# A nanobody on a helical patch of DNA primase

The nanobody covers a mostly helical surface of DNA primase from Eubacteriales, where hydrophobic side chains lie beside arginines and glutamates. All structures and outcomes here are computed rather than measured, so real binding may differ.

Target sequence: MKSCRLCKEDYDEVKRLLSMERVAEFYGYKVQRGRVCLCPFHKDTHPSMKIYPDGKGFYCWSCGAGGDVVKFVGLLFGLGNREACLKLIDDFSLPIKTEGLTYREKRERQDRQNRYRKLRKFQEEAHSILWEYWKLLCNAAQQYSSPHFDEAMQELSIVEYWLECLKECPEEYYADRKAVRKLGEIERRIAGWDDFA

Starting nanobody: EVQLQESGGGLVQAGGSLRLSCAASGRTSGINSIGWFRQAPGKEREFVAEITLVLGVTYYADSVKGRFTISRDNAKNTVYLQMNSLKPEDTAVYYCAALLTGSEEFSYWGQGTQVTVSS

Folding the sequences together gives this model.
Amino acid sequence: MKSCRLCKEDYDEVKRLLSMERVAEFYGYKVQRGRVCLCPFHKDTHPSMKIYPDGKGFYCWSCGAGGDVVKFVGLLFGLGNREACLKLIDDFSLPIKTEGLTYREKRERQDRQNRYRKLRKFQEEAHSILWEYWKLLCNAAQQYSSPHFDEAMQELSIVEYWLECLKECPEEYYADRKAVRKLGEIERRIAGWDDFA
Amino acid sequence: EVQLQESGGGLVQAGGSLRLSCAASGRTSGINSIGWFRQAPGKEREFVAEITLVLGVTYYADSVKGRFTISRDNAKNTVYLQMNSLKPEDTAVYYCAALLTGSEEFSYWGQGTQVTVSS
């Protein structure tokens, strides 16, 4: 059995092992006399967030934020419950088995996200170049007297093929150095479309 | 008639960083891509990285992925190779090269700049 996901029992154990006071102070929010602290969820110049004992959580009477230690960390760091729970286990070194991301795994995840953003940007830009060329070729193909008629007859099906490749297999297109170099040639061809030949 | 001038090479300790520059002059409007290659003593010249100048798409040899970053400054007609986490195996003469529009091979080469990584 290899499913060691966070279950209800793991959440309950985190809440049992960590007091709201300990968590708030760990993240830099001093719990003052009377079990109050400055609220981190709105601009607060007076302590307005109550810290309840025995794992019962927090509540800010000024902005209405409240919940348990997991919710607190989730609001602080913009995390969902699972990620906030995992953060607490990691930051406090709790004896709870998890499938956590190592530093290397966090780095690899960020690298995948960066590659996806680059691929998406490439896809949009390449489409713009190919689509503009396609429109110019289509217009030239309608007129035997166009100085671009022969080019249109030769290139239309190839450009349509590249547009389909960009749609269906953009990663393979992006990795194909010759195909990407051809996009640069096409963009220059578009820029010189009306130059005297 | 494209002229390429490399700079930024030198001696660095293992784990260190260097930034190479390739300044292009002449008929630079015909350049489609700039690449970096390297040649260690007794070895064949090998591909390191390439950047396309229109779309800025980058390619890397497997041996340098994650450590080297190629970039460009269009205003200066200059391409950079940021080399981080350098290893003694990276010791080589580094060349920049230009691929012209319509060409399948890099045809203009710089003189090269020496990079030496000491242990």

Numbering runs sequentially along each chain, without an antibody scheme. Each round mutates the working design, meaning the best nanobody so far.

## CDR2 and the surface around target F122

Round 1 is L55->N in CDR2, and its predicted effect is to reduce binding relative to the starting design. Binder L55 rests against target F122, E125, I129 and L183, while the variant cannot be placed with confidence. A polar amide probably makes a poor substitute for leucine on this largely greasy patch.

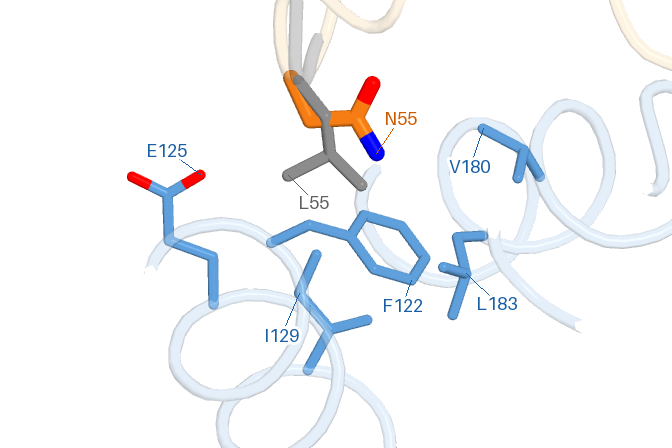
L55->N overlaid on the earlier pose, with the old side chain gray, the new one orange, and target F122, E125, I129 and L183 blue. The close-ups each come from a single predicted structure, whose polar contacts are dashed; the discussion ignores those that don't recur across predictions.

In round 2, N32->T + L55->V leaves the modelled hold on the target looser. Binder N32, in CDR1, hydrogen-bonds to the backbone of target R181. The shorter, beta-branched replacements might miss that bond and the leucine's packing, but there is no reliable pose, and neither mutation can be blamed alone.

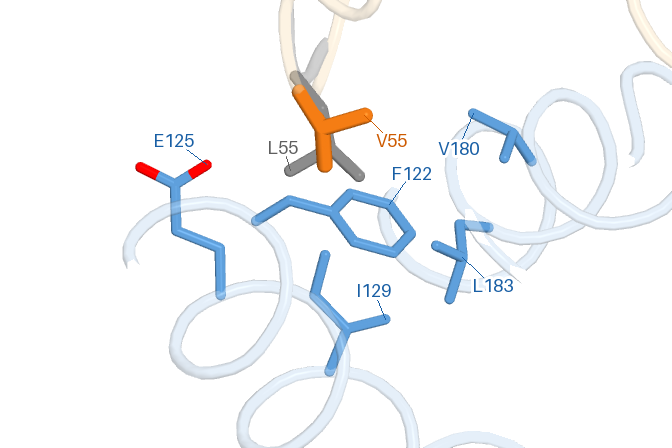
L55->V among target F122, E125, I129, V180 and L183.

Carrying V57->I in round 3, the nanobody is predicted to bind worse than the working design. This CDR2 valine nestles against target F122, Y174 and V180. The variant's position is uncertain, though one plausible reading is that the spot has little room for another carbon.

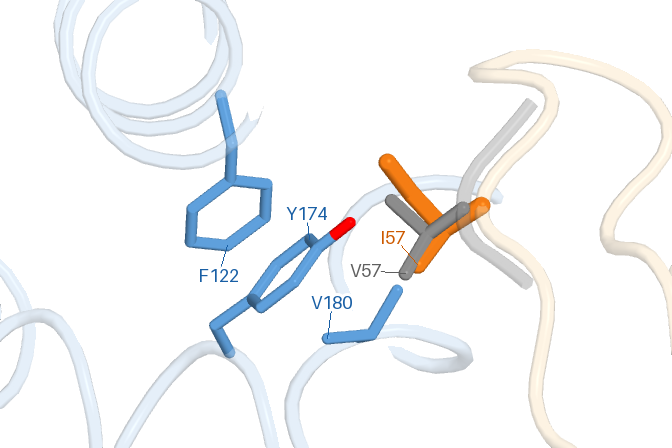
V57->I beside target F122, Y174 and V180.

Round 4 tries V54->Y + Y59->E, and in silico the affinity declines. Binder V54 lies against target G184 and E187, while binder Y59 hydrogen-bonds to the backbone of target Y174 and covers A175, R177 and V180. No dependable pose emerges. Crowding at 54, loss of the ring at 59, or both could be responsible.

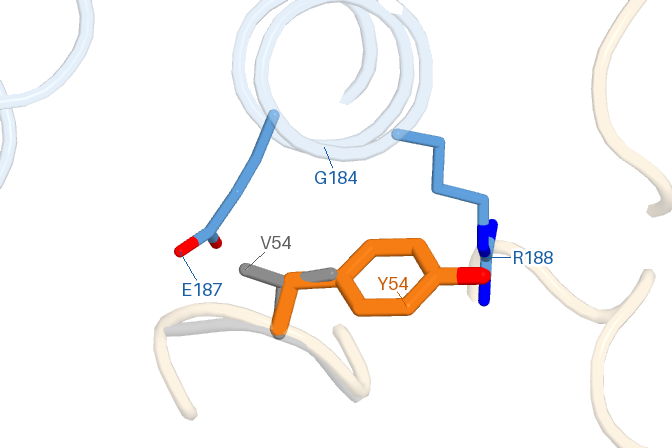
V54->Y overlaid on the earlier pose, near target G184, E187 and R188.

For round 5, there is reason to expect that E50->Y + L55->E makes binding weaker. Binder E50, in CDR2, forms salt bridges with target R177 and R181. The pair removes an acid from those arginines and puts one at the hydrophobic patch. Either could hurt, and the variant has no trustworthy placement. The starting sequence remains the working design.

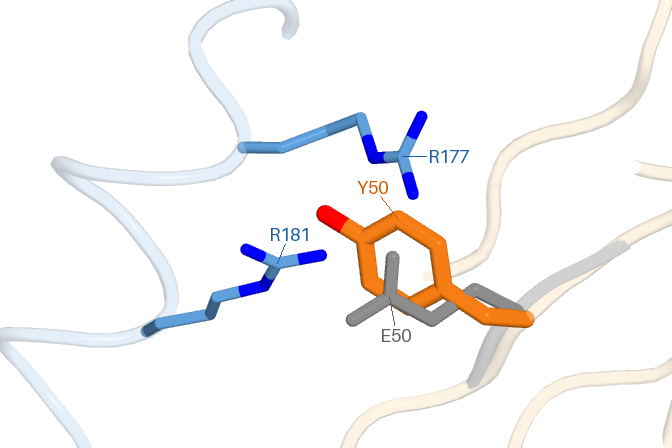
E50->Y superimposed on the earlier pose, with target R177 and R181.

## CDR1 and CDR3 at target E185 and R188

Relative to the working design, N32->L + T101->D in round 6 strengthens the predicted association. Binder residue 32 trades its hydrogen bond to target R181 for packing against G184 and E185. Glycine has no side chain, so it leaves a shallow space on the helix that leucine can cover.

In CDR3, binder T101 touches target E185 and hydrogen-bonds to R188. Aspartate instead packs against R188 and forms a salt bridge with it, although it sits near the like charge of E185. The backbone of binder G30 also gains a hydrogen bond to R188. The credit cannot be divided, and both mutations are carried forward.

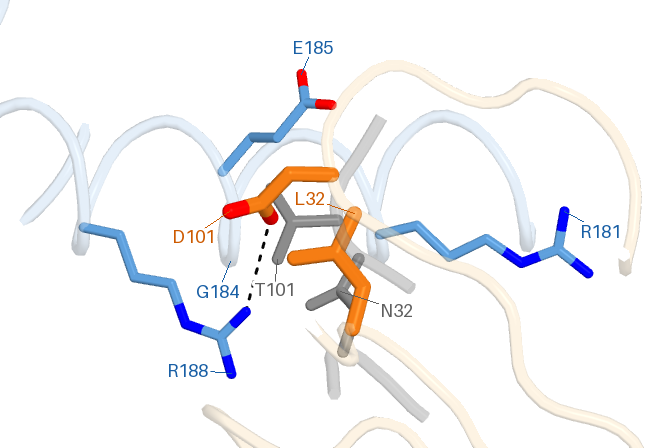
N32->L + T101->D with target R181, G184, E185 and R188.

What L32->F does to computed binding in round 7 is reduce it sharply. The leucine's fit against target G184 and E185 gives way to an unresolved pose. Phenylalanine is hydrophobic too, so its size or rigid shape is the likelier problem.

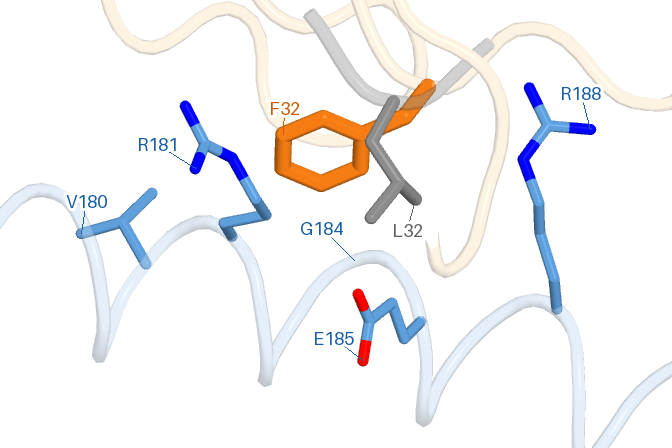
L32->F near target V180, R181, G184, E185 and R188.

## Around the target arginines and the hydrophobic patch

In round 8, E50->Q + L55->I leaves the predicted grip far looser, with no convincing bound arrangement. Both mutations look conservative. However, glutamine lacks the charge that pairs with target R177 and R181, and isoleucine branches differently from the leucine lying on target F122, E125 and I129. Either difference may matter.

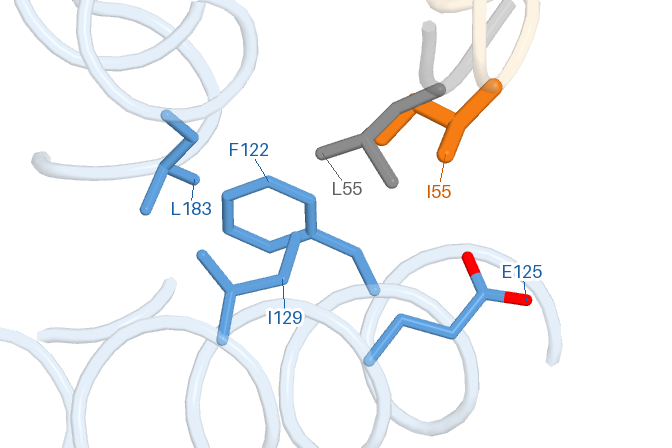
L55->I overlaid on the earlier pose, with target F122, E125, I129 and L183.

With E50->Y alone in round 9, the nanobody is expected to bind much worse than the working design. This time the loss belongs to position 50. The variant cannot be reliably positioned, but giving up the salt bridges to target R177 and R181 is a likely cause, perhaps compounded by the ring's bulk.

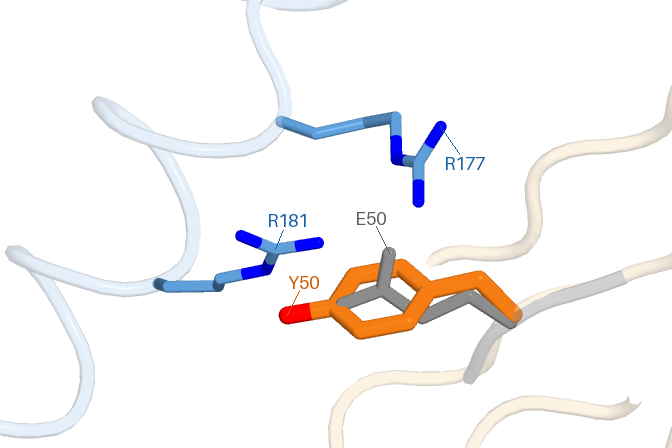
E50->Y laid onto the earlier pose beside target R177 and R181.

Round 10 brings L32->Y + D101->G, and computed affinity falls steeply. A large ring replaces the leucine against target G184 and E185, while glycine removes the acid paired with target R188. Both are plausible costs, though no clear pose is available to check them.

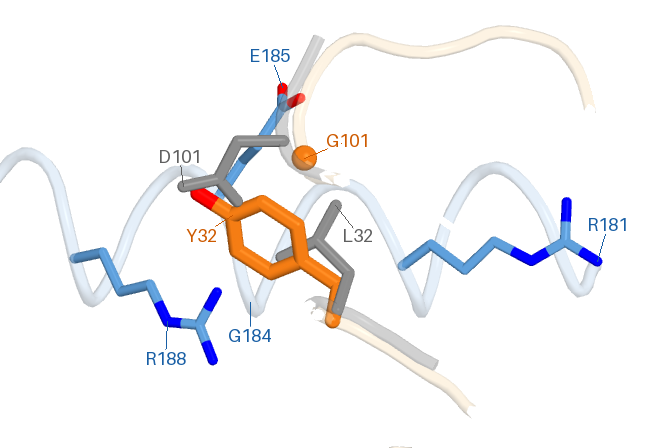
L32->Y + D101->G overlaid on the earlier pose, with target R181, G184, E185 and R188.

L55->A + D101->E, in round 11, can be expected to make binding much weaker. Alanine probably cannot span target F122, E125 and I129 as leucine does. Glutamate keeps its charge but extends it farther, near both target R188 and E185. With the placement uncertain, their shares of the loss are unknown.

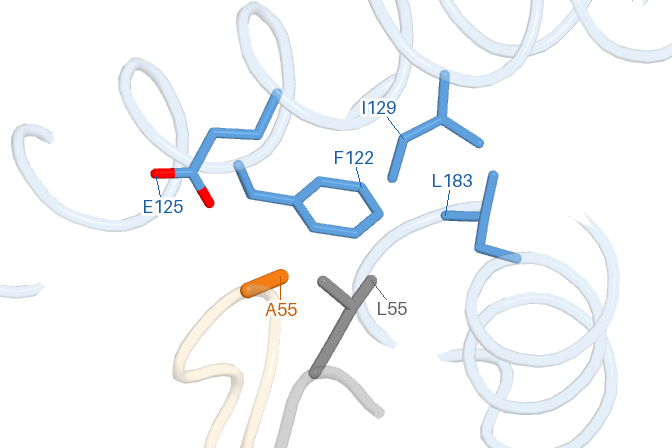
L55->A facing target F122, E125, I129 and L183.

## The middle of the site at target R177, V180 and R181

Compared with the working design, T52->I in round 12 greatly strengthens the modelled association. In CDR2, threonine touches only target V180, whereas isoleucine also reaches R177 and R181. Binder V54 gains contact with target L183 as well. Arginine has a hydrocarbon stalk beneath its charged tip, so the larger nonpolar side chain plausibly fills space along those stalks while binder E50 pairs with the tips. I52 joins L32 and D101 in the working design.

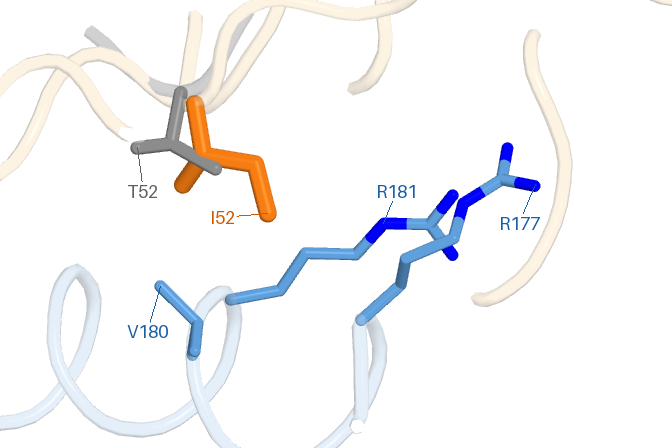
T52->I with target R177, V180 and R181.

Round 13 is E50->D + L99->Q, whose predicted effect is to reduce binding. Binder D50 only grazes target R177, and the salt bridges are gone, suggesting that the acid needs glutamate's reach. In CDR3, L99 rests on target R181, which Q99 hardly meets. The backbone bond from binder G30 to target R188 also disappears. Neither mutation is tested alone.

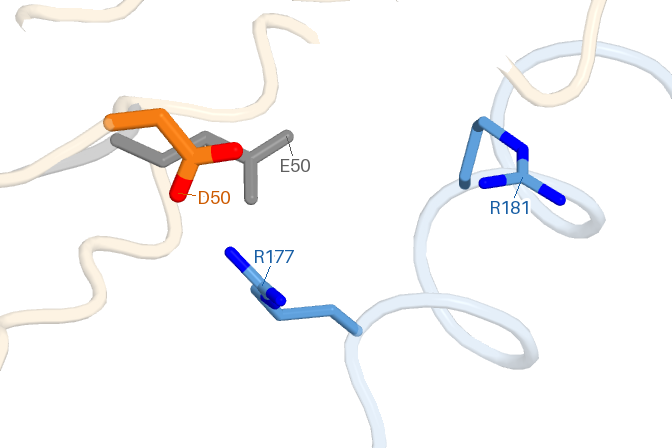
E50->D beside target R177 and R181.

## The flanks of the site and the helix between them

In round 14, L55->F leaves the computed hold much looser. In the working design, leucine contacts target F122, E125, A126 and I129. The ring keeps F122 and I129 but exchanges the others for V180 and L183. Meanwhile, binder I52 loses target R177, and binder V54 loses target L183. The larger residue appears to unsettle its neighbours, so hydrophobicity alone seems insufficient here.

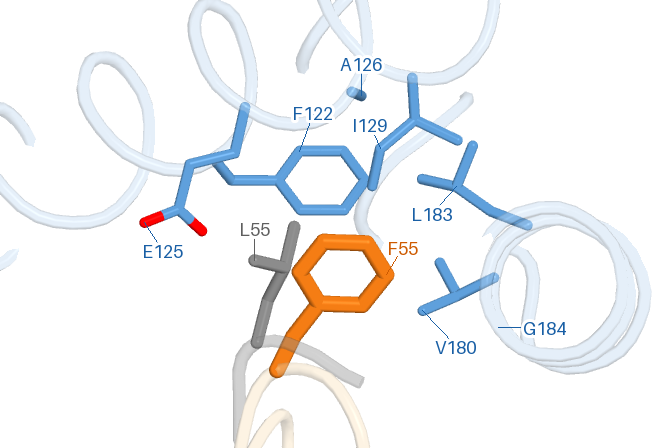
L55->F among target F122, E125, A126, I129, V180 and L183.

Bearing L32->Y by itself in round 15, the nanobody is predicted to bind far worse. No credible pose replaces the leucine's packing on target G184 and E185. Together with the phenylalanine result, this suggests that an aromatic ring fits poorly so close to the helix.

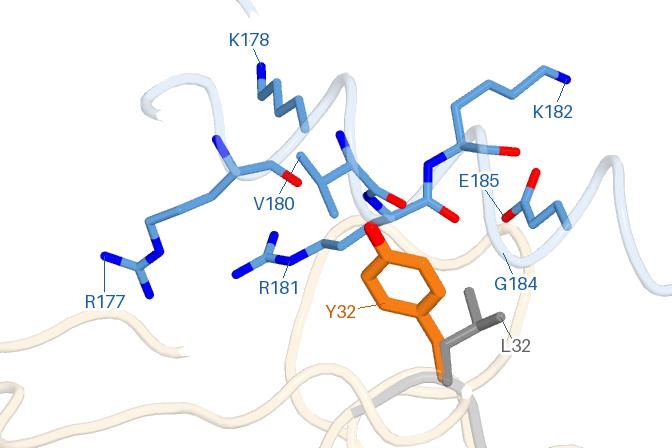
L32->Y superimposed on the earlier pose, near target R181, K182, G184 and E185.

Round 16 tests L32->Q + Y59->S, and in silico the affinity drops sharply. Binder Q32 leaves target G184, lies against R181 and E185, and hydrogen-bonds to E185. Binder S59 merely brushes target R177, losing the tyrosine's contact with A175 and its bond to the Y174 backbone. The backbones of binder S29, G30 and I31 all release target R188. The new hydrogen bond apparently cannot offset these combined losses.

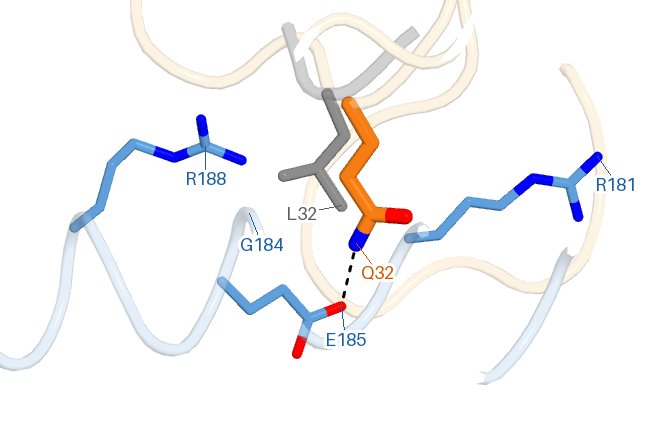
L32->Q with target R181, G184, E185 and R188.

In round 17, there are grounds to expect that I52->L + D101->G makes binding far weaker. Binder L52 retains target V180 and R181 but misses R177. Binder G101 has no salt bridge to target R188 and scarcely reaches E185, and binder I31 loses its backbone bond to R188. Any relief from the like charge of E185 seems outweighed, although the effects of the mutations cannot be separated.

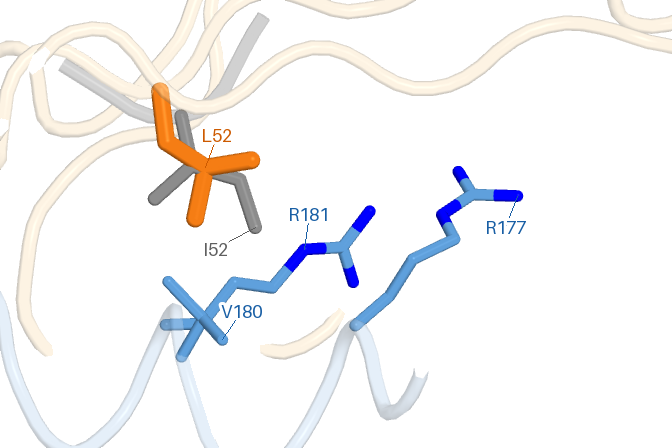
I52->L beside target R177, V180 and R181.

## What the target wants from a binder

The best design carries N32->L + T52->I + T101->D. It is predicted to bind far better than the start, with moderate confidence in the modelled interface.

Final nanobody: EVQLQESGGGLVQAGGSLRLSCAASGRTSGILSIGWFRQAPGKEREFVAEIILVLGVTYYADSVKGRFTISRDNAKNTVYLQMNSLKPEDTAVYYCAALLDGSEEFSYWGQGTQVTVSS

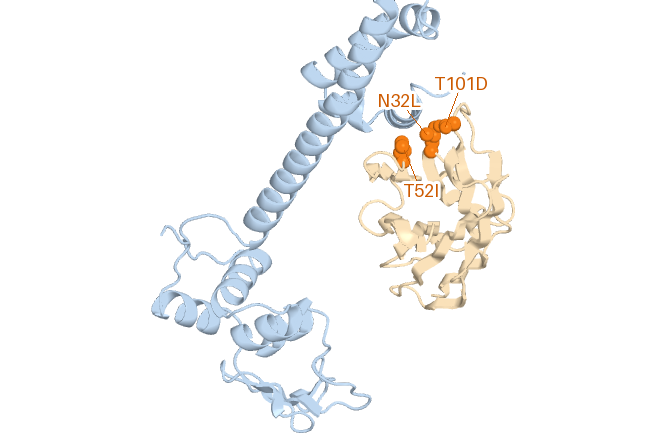
The whole final complex, with the target pale blue, the binder pale orange, and side chains that differ from the start as orange spheres.

The predictions favor meeting the target's arginines with both charge and nonpolar packing. At target R177 and R181, that means glutamate at binder position 50 and isoleucine at 52, the only gain traced to a single mutation. Binder F47, Y59 and L99 pack around them. At target R188, the favored arrangement is binder D101 plus backbone hydrogen bonds from residues 29 to 31, with binder L32 covering target G184 and E185.

Around target F122, the predictions favor closely fitted aliphatic side chains: leucine at binder position 55 and valine at 57. Binder V54, Y59 and L99 also look worth keeping, though that evidence comes only from paired mutations.

They disfavor aromatic rings at binder positions 32, 50 and 55, asparagine at 55, and isoleucine at 57. More tentatively, they argue against shortening or neutralizing E50, shrinking L55, or removing the acid at 101.